# Tuning a minibinder against a bacterial HIT domain protein

The starting design is a helical minibinder of 94 residues, modelled against a bacterial HIT domain-containing protein.

Target sequence: MKDCIFCRIIKGEIPKQFDFESDVLVVFPDINPSADIHLLIVPKQHIEAIESIEKEHARLLFEVYQTVSSLVAKNNLKDNFYRVVVNGGKAQHVPHLHFHLLGGQWKKMV

Starting design: GEQQREAVLAFLEFLAKHEYENPSEALKDLLDYIGWAGGYDIYERMREPVESGEITEEVLRDVFEEFVEDYPGDEELEAAIDAALEALVRLLEQ

Structure prediction before any mutation:
Amino acid sequence: MKDCIFCRIIKGEIPKQFDFESDVLVVFPDINPSADIHLLIVPKQHIEAIESIEKEHARLLFEVYQTVSSLVAKNNLKDNFYRVVVNGGKAQHVPHLHFHLLGGQWKKMV
Amino acid sequence: GEQQREAVLAFLEFLAKHEYENPSEALKDLLDYIGWAGGYDIYERMREPVESGEITEEVLRDVFEEFVEDYPGDEELEAAIDAALEALVRLLEQ
């Protein structure tokens, strides 16, 4: 198992309170939010990046976007501004696939 | 905010207590944290120095103090920084 900071958080080695947790993913606020709402949706499985996705990850990706849908509702973003972002290449700073939900008023680029 | 403070404290306490097998392991965790918490500019500036281990206690302290600058006089954070730096410096000196 590759050890990255998100893996350590998911394993409970670094304490973190989750806004949501399922069998396959966790959700928690970004430490440096770029918008009024800035949540990370993080698969529990260590997948390096978007280009590492395979057919076996289909159910995980569906649950990611189902989770986005639920978070949009919970945070009243349907009639506001929101984006879902996946950073890749040099824009990806933690080598563990994660999705950003950004909503409301933007403060800076992700 | 309080979530940022909590995350910084949790990381510093982990660094101080975790039994790393080698310096590379600790430096990887540090770089991941900088990438998560420090934003793009800090990450790009620090990536190569941290990966190579060519950084000093003074540089490490400056980085951690930047991440807690919104909490001046916070004795718990100050103690956590001291403990984490002591652990990291000891590890890098092997």

The binder's first two helices lie across a greasy patch that includes target I5, F6, I9 and I31, with target R8 at its edge. The third helix rests on target H93. Every structure and binding outcome here comes from computation, and nothing was measured.

Each mutant is built on, and compared with, the best design so far. Mutations are always in the binder.

## 1. Q4E/A10R/D32E/A37G

Should Q4E/A10R/D32E/A37G be avoided? Binder Q4 and A37 lean on target I31, A10 grazes target I14 and P15, and D32 hydrogen-bonds to the backbone of target I5.

Yes, predicted binding drops, and no reliable pose emerges. Glycine may loosen helix 2, but any of the four mutations could be responsible.

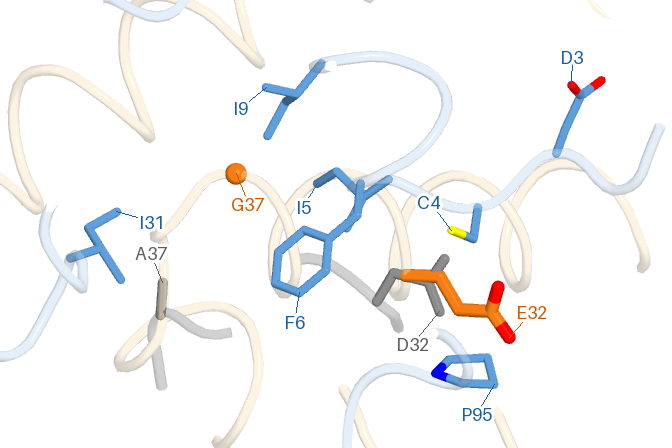
D32E and A37G, overlaid on the earlier pose near target I5 and I31, with old side chains gray, new ones orange and target residues blue. These views use one predicted model apiece and draw its polar contacts as dashes; the text follows the consensus of the predictions, so the two can differ.

## 2. K28H/D29T

Does K28H/D29T send binding up, down or nowhere? Binder K28 brushes target D3, C4 and P95, while D29 forms a salt bridge with target R8.

Down, the prediction says, with the binder's placement uncertain. Threonine gives up the charge pair and suits helices poorly, which may contribute.

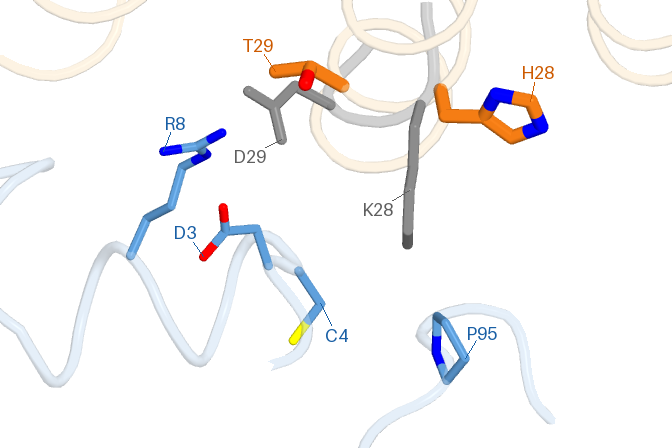
K28H/D29T, overlaid on the earlier pose near target D3 and R8.

## 3. Q3I/W36M

What will Q3I/W36M do to target engagement? Binder Q3 touches target P29, and W36 covers target F6, I9, F28 and I31.

Engagement is predicted to weaken. Without a trustworthy pose, there are no contacts to explain the loss or separate the two mutations.

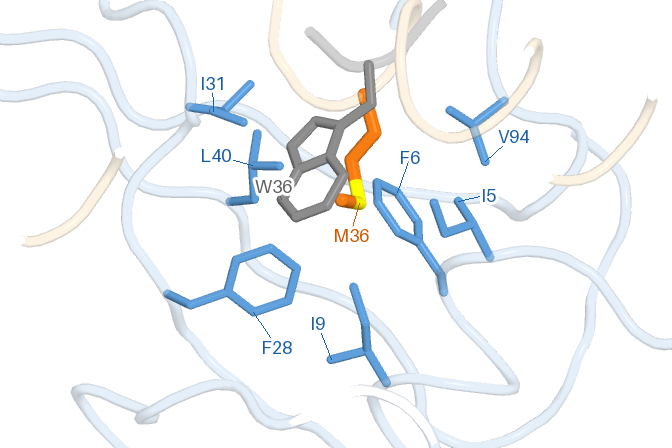
W36M, overlaid on the earlier pose among target F6, I9, F28 and I31.

## 4. F11L/F14M

Is F11L/F14M one to avoid? Binder F11 sits against target I5, and F14 against target R8, E13 and I14.

Yes, modelled binding falls and the pose becomes doubtful. Both replacements are hydrophobic, so the size or flatness of the rings may matter.

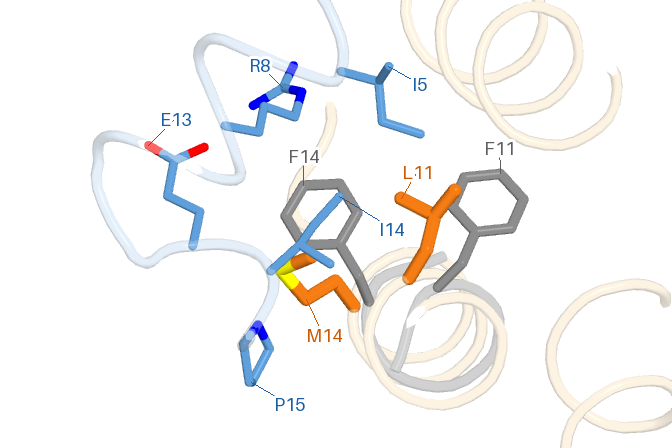
F11L/F14M, overlaid on the earlier pose beside target I5, R8 and I14.

## 5. Q3M/D32Q

Up, down or flat for Q3M/D32Q? Binder Q3 meets target P29, while D32 lies against target I5 and bonds to its backbone.

Up, as computed, and this becomes the best design so far. M3 still touches target P29. Q32 keeps the hydrogen bond and also reaches target C4, V94 and P95, although binder F11 eases off target I5. A longer, neutral amide plausibly suits this partly buried spot, but M3 may share the credit.

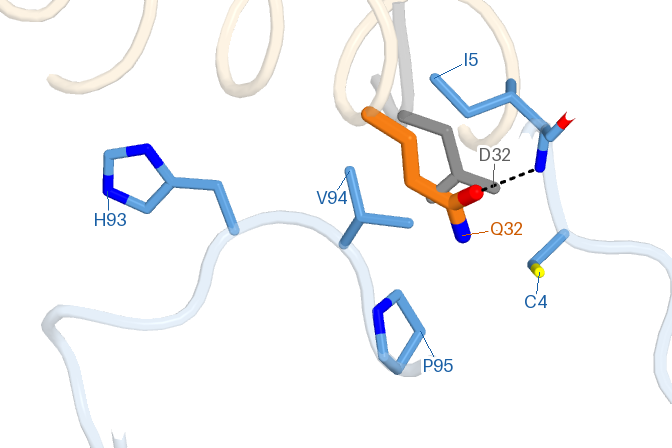
D32Q among target C4, I5, V94 and P95.

## 6. A7R/A10S

How will engagement respond to A7R/A10S? Binder A7 nestles against target I31, and A10 skims target I14 and P15.

It is predicted to be much weaker, with no dependable pose. Arginine may be too bulky for the gap that alanine fills.

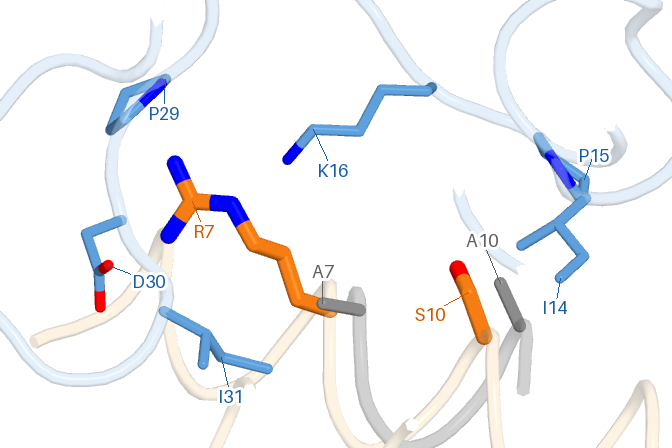
A7R/A10S near target I14, P15 and I31.

## 7. A10G/F11L/F14M/Q32E

Should we steer clear of A10G/F11L/F14M/Q32E? Binder A10 and F11 graze target I14, F14 contacts target R8, E13 and I14, and Q32 bonds to the backbone of target I5.

Yes, predicted binding falls sharply and the pose is unresolved. The mutant repeats an unsuccessful pair of mutations and puts a charge near greasy residues, so several causes are possible.

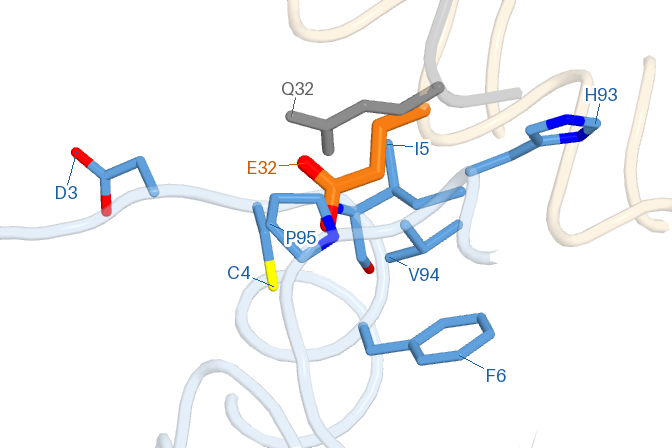
Q32E, overlaid on the earlier pose near target I5, V94 and P95.

## 8. Q4M/Y40F

Which way does Q4M/Y40F move binding? Binder Q4 rests on target I31, and Y40 on target H93.

Far down in the prediction, with no convincing placement. Both mutations remove hydrogen-bonding groups, but we cannot tell whether that is the cause.

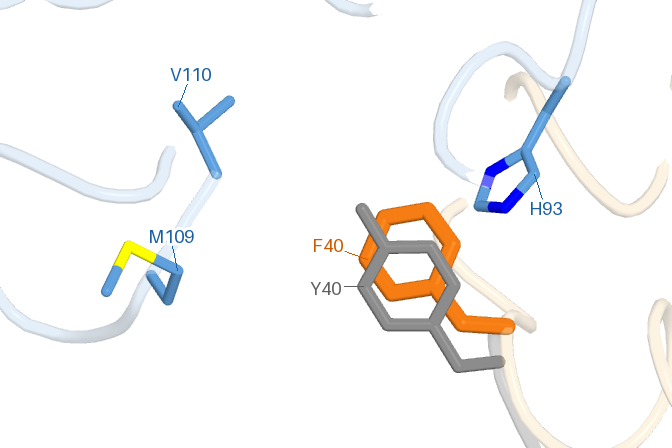
Y40F near target H93, M109 and V110.

## 9. D29L/A37L

What does D29L/A37L mean for engagement? Binder D29 touches target I5 and pairs with target R8. Binder A37 contacts target I31, and its backbone bonds to target N32.

Predicted engagement is much stronger, and both leucines carry forward. L29 lies across target D3, C4 and I5, while L37 keeps alanine's contacts. Binder E25 takes over the salt bridge to target R8, and F11 returns to target I5. The likely benefit is more hydrophobic packing with the charge pair preserved elsewhere.

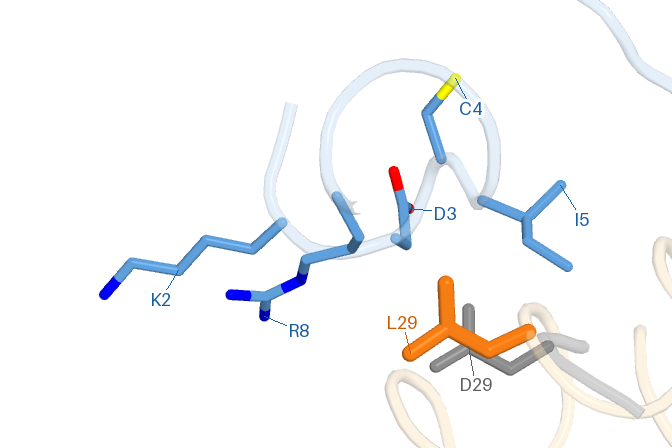
D29L beside target D3, C4, I5 and R8.

## 10. E21D/L37V

Should E21D/L37V be avoided? Binder E21 lies against target K2 and forms a salt bridge with it, while L37 touches target I31 and N32.

Yes, computed binding drops steeply. D21 keeps the bridge but loses the packing, V37 keeps the same partners, and binder W36 loses a hydrogen bond to target D30. These modest changes hardly explain the drop, though valine's poor fit in helices may contribute.

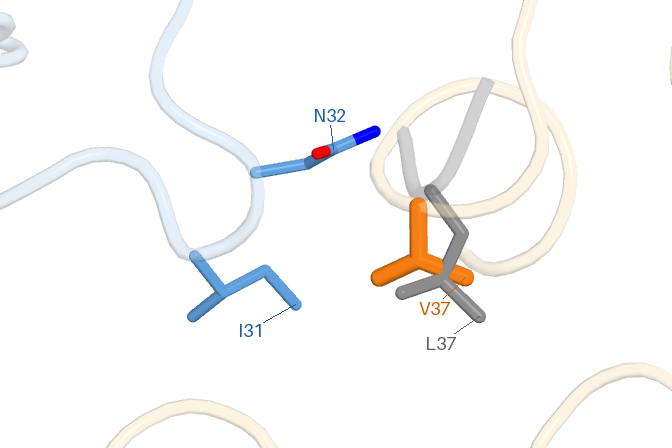
L37V next to target I31 and N32.

## 11. K28Y/G35Q

Does binding rise, fall or hold with K28Y/G35Q? Binder K28 now forms a salt bridge with target D3, and G35 is just within reach of target H93.

It is predicted to fall a long way. Q35 engages target H93, but binder Y43 loses it, and Y28 only skims target D3 and P95. Binder E25 ends up near target D3, so repulsion may be replacing attraction.

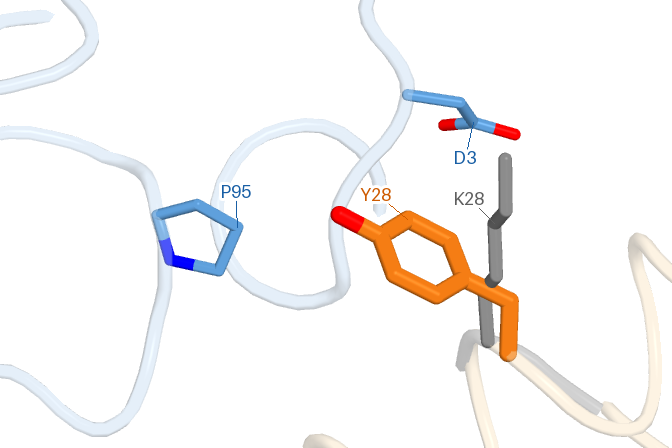
K28Y near target D3 and P95.

## 12. Q4M/E21Q

What should we expect from Q4M/E21Q? Binder Q4 now hydrogen-bonds to the backbone of target I31, and E21 pairs with target K2.

Much weaker engagement is expected. M4 shifts to target N32, and Q21 finds no lasting partner. Losing two polar anchors together is the likely cost.

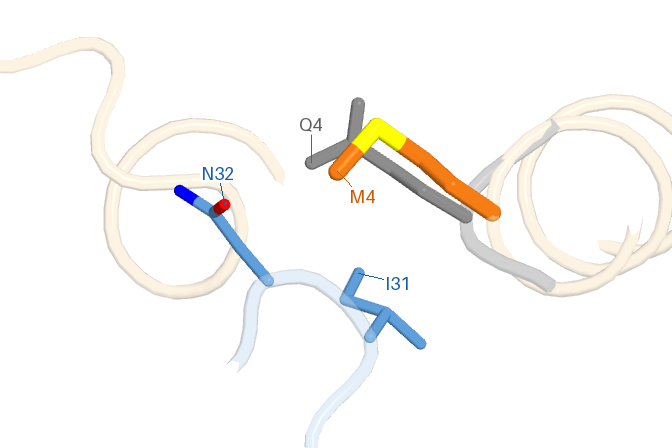
Q4M beside target I31 and N32.

## 13. E25D/L29M

Is E25D/L29M best left out? Binder E25 touches target K2 and pairs with target R8, while L29 covers target D3, C4 and I5.

Yes, modelled binding is far weaker. M29 keeps leucine's partners, but D25 loses both of glutamate's. Aspartate seems to have the charge without the reach, although M29 may also contribute.

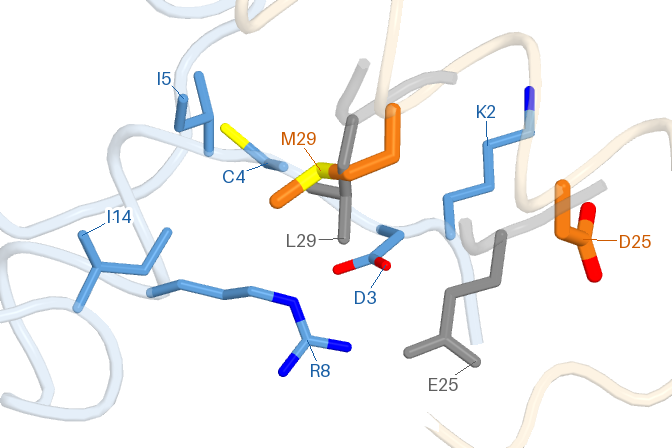
E25D/L29M near target K2, D3, I5 and R8.

## 14. E25W/Q32Y

Up, down or flat for E25W/Q32Y? Binder E25 bridges to target R8, and Q32 bonds to the backbone at target D3 and I5.

Sharply down in the prediction, with no settled pose. Large rings probably cannot reproduce these polar contacts and may crowd the site.

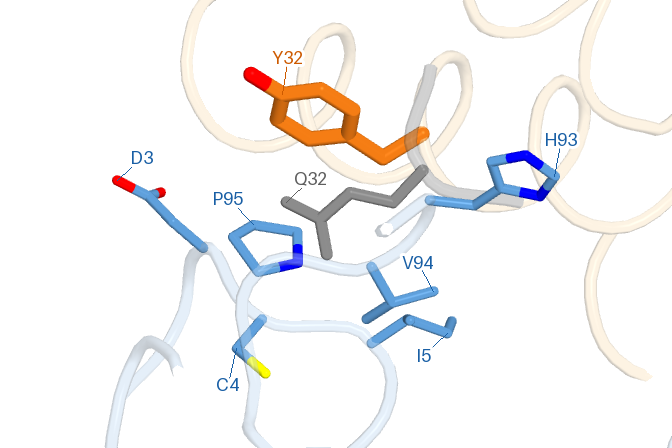
Q32Y among target D3, I5, V94 and P95.

## 15. A7S/E21Y

How does A7S/E21Y affect engagement? Binder A7 now only brushes target K16 and I31, while E21 pairs with target K2.

Predicted engagement weakens. S7 rests on target I31, but Y21 makes no stable contact and binder E25 slips off target K2. Losing the acid at 21 again looks costly.

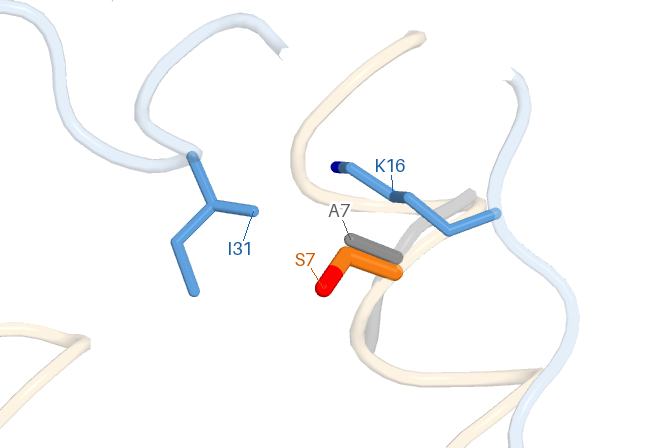
A7S near target K16 and I31.

## 16. L29H/W36F

Should we pass on L29H/W36F? Binder L29 covers target D3, C4 and I5. Binder W36 fills the patch around target F6, F28 and I31 and hydrogen-bonds to target D30.

Yes, predicted binding falls heavily and the pose is unreliable. Polar histidine may suit leucine's place poorly, and a rigid phenyl ring may fit differently from tryptophan.

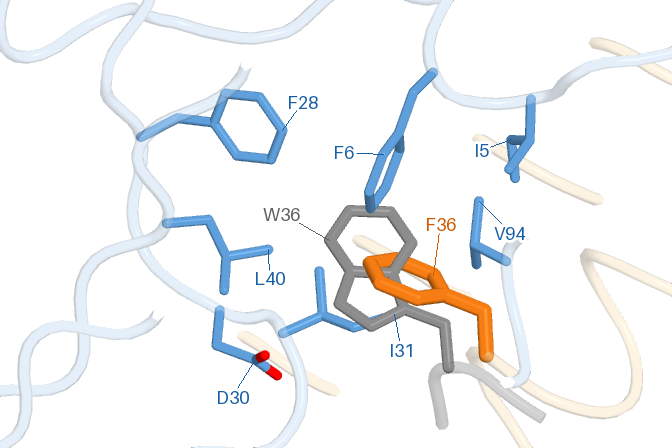
W36F, overlaid on the earlier pose among target F6, F28, D30 and I31.

## 17. A7L/E25I

Where does A7L/E25I take binding? Binder A7 sits just off target K16 and I31, and E25 contacts target K2 and R8.

Far down, as computed, with no credible pose. Isoleucine cannot form the salt bridge, and leucine may crowd position 7.

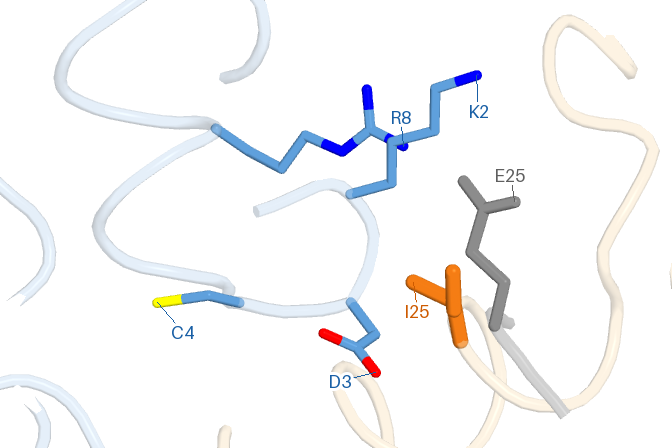
E25I, overlaid on the earlier pose near target K2 and R8.

## 18. W36M/E93N

What follows from W36M/E93N? Binder W36 spans target F6, I9, F28, D30, I31 and L40, while binder E93 has no regular target contact.

Engagement is predicted to strengthen, and both mutations stay. M36 settles against target I5, F6, I31 and V94, and N93 remains off the interface. Flexible methionine may fit the remodelled interface well. It fared worse alongside Q3I in mutant 3, so its value may depend on context.

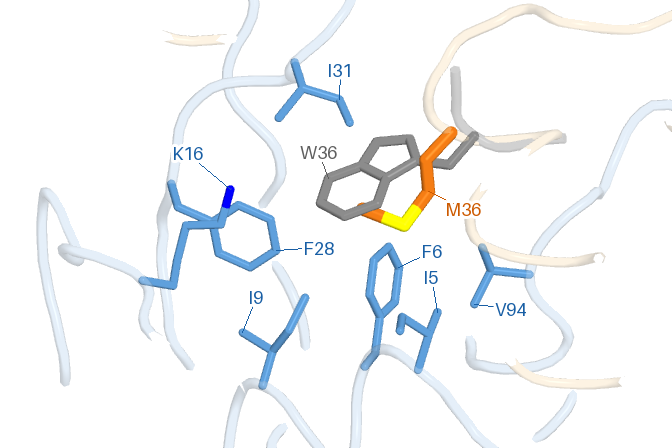
W36M among target I5, F6, I31 and V94.

## 19. H18D/Y33F/G39L/E54R

Should H18D/Y33F/G39L/E54R be avoided? Binder H18 hydrogen-bonds to target R8, and Y33 lies on target I5 and I31. Binder G39 and E54 make no lasting target contact.

No, it boosts predicted binding, and all four are kept. F33 retains tyrosine's partners, while D18, L39 and R54 have none. Binder A7 closes on target I31 and L29 on target R8, as M36 leaves target V94. Dropping a hydroxyl between two isoleucines could help, but the contacts do not single out a cause.

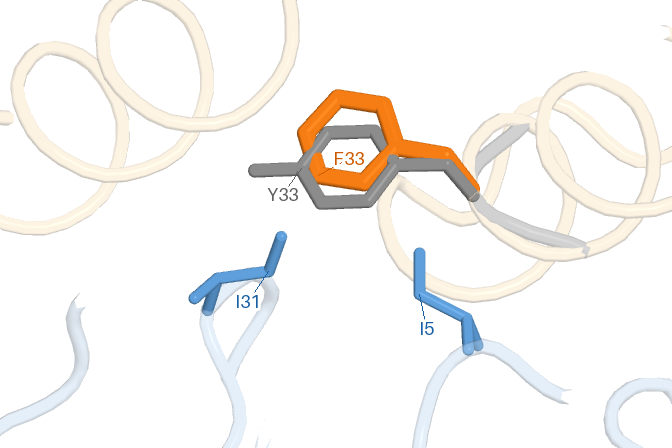
Y33F against target I5 and I31.

## What this target wants

Mutant 19 is the best overall, with a confidently modelled interface and far better predicted binding than the start.

Final design: GEMQREAVLAFLEFLAKDEYENPSEALKLLLQFIGMLGLYDIYERMREPVESGRITEEVLRDVFEEFVEDYPGDEELEAAIDAALEALVRLLNQ

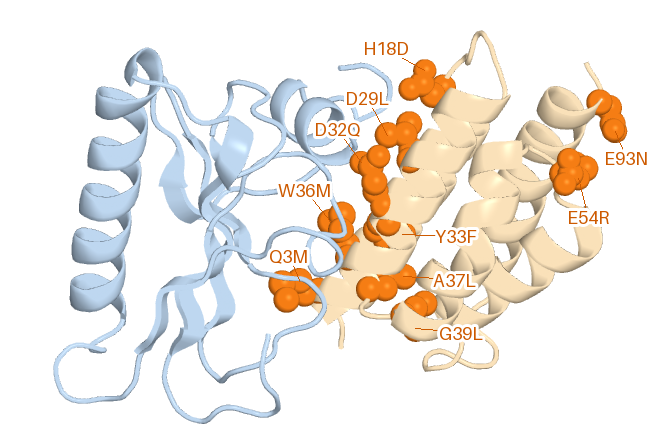
The final complex, with the target pale blue, the binder pale orange and side chains changed from the start as orange spheres.

The predictions favor a hydrophobic center over target I5, F6 and I31, made of binder F11, L29, F33, M36 and L37, with small A7 alongside. Binder M3 covers target P29, F14 rests on target I14, and Y40 and Y43 flank target H93.

They also favor polar side chains with enough reach. Binder Q4 bonds to the backbone of target I31, and Q32 to that of target D3 and I5. At the rim, binder E25 pairs with target R8 and K28 with target D3. Glutamate is also preferred at 21, although its bridge to target K2 is not a clear feature of the final model.

The predictions discourage bulk at binder position 7, an acid or ring at 32, glycine or valine at 37, and replacing the phenylalanines at 11 and 14 or the charged residues at 21, 25 and 28. Because every mutant combines mutations, these preferences are inferences from the pattern as a whole.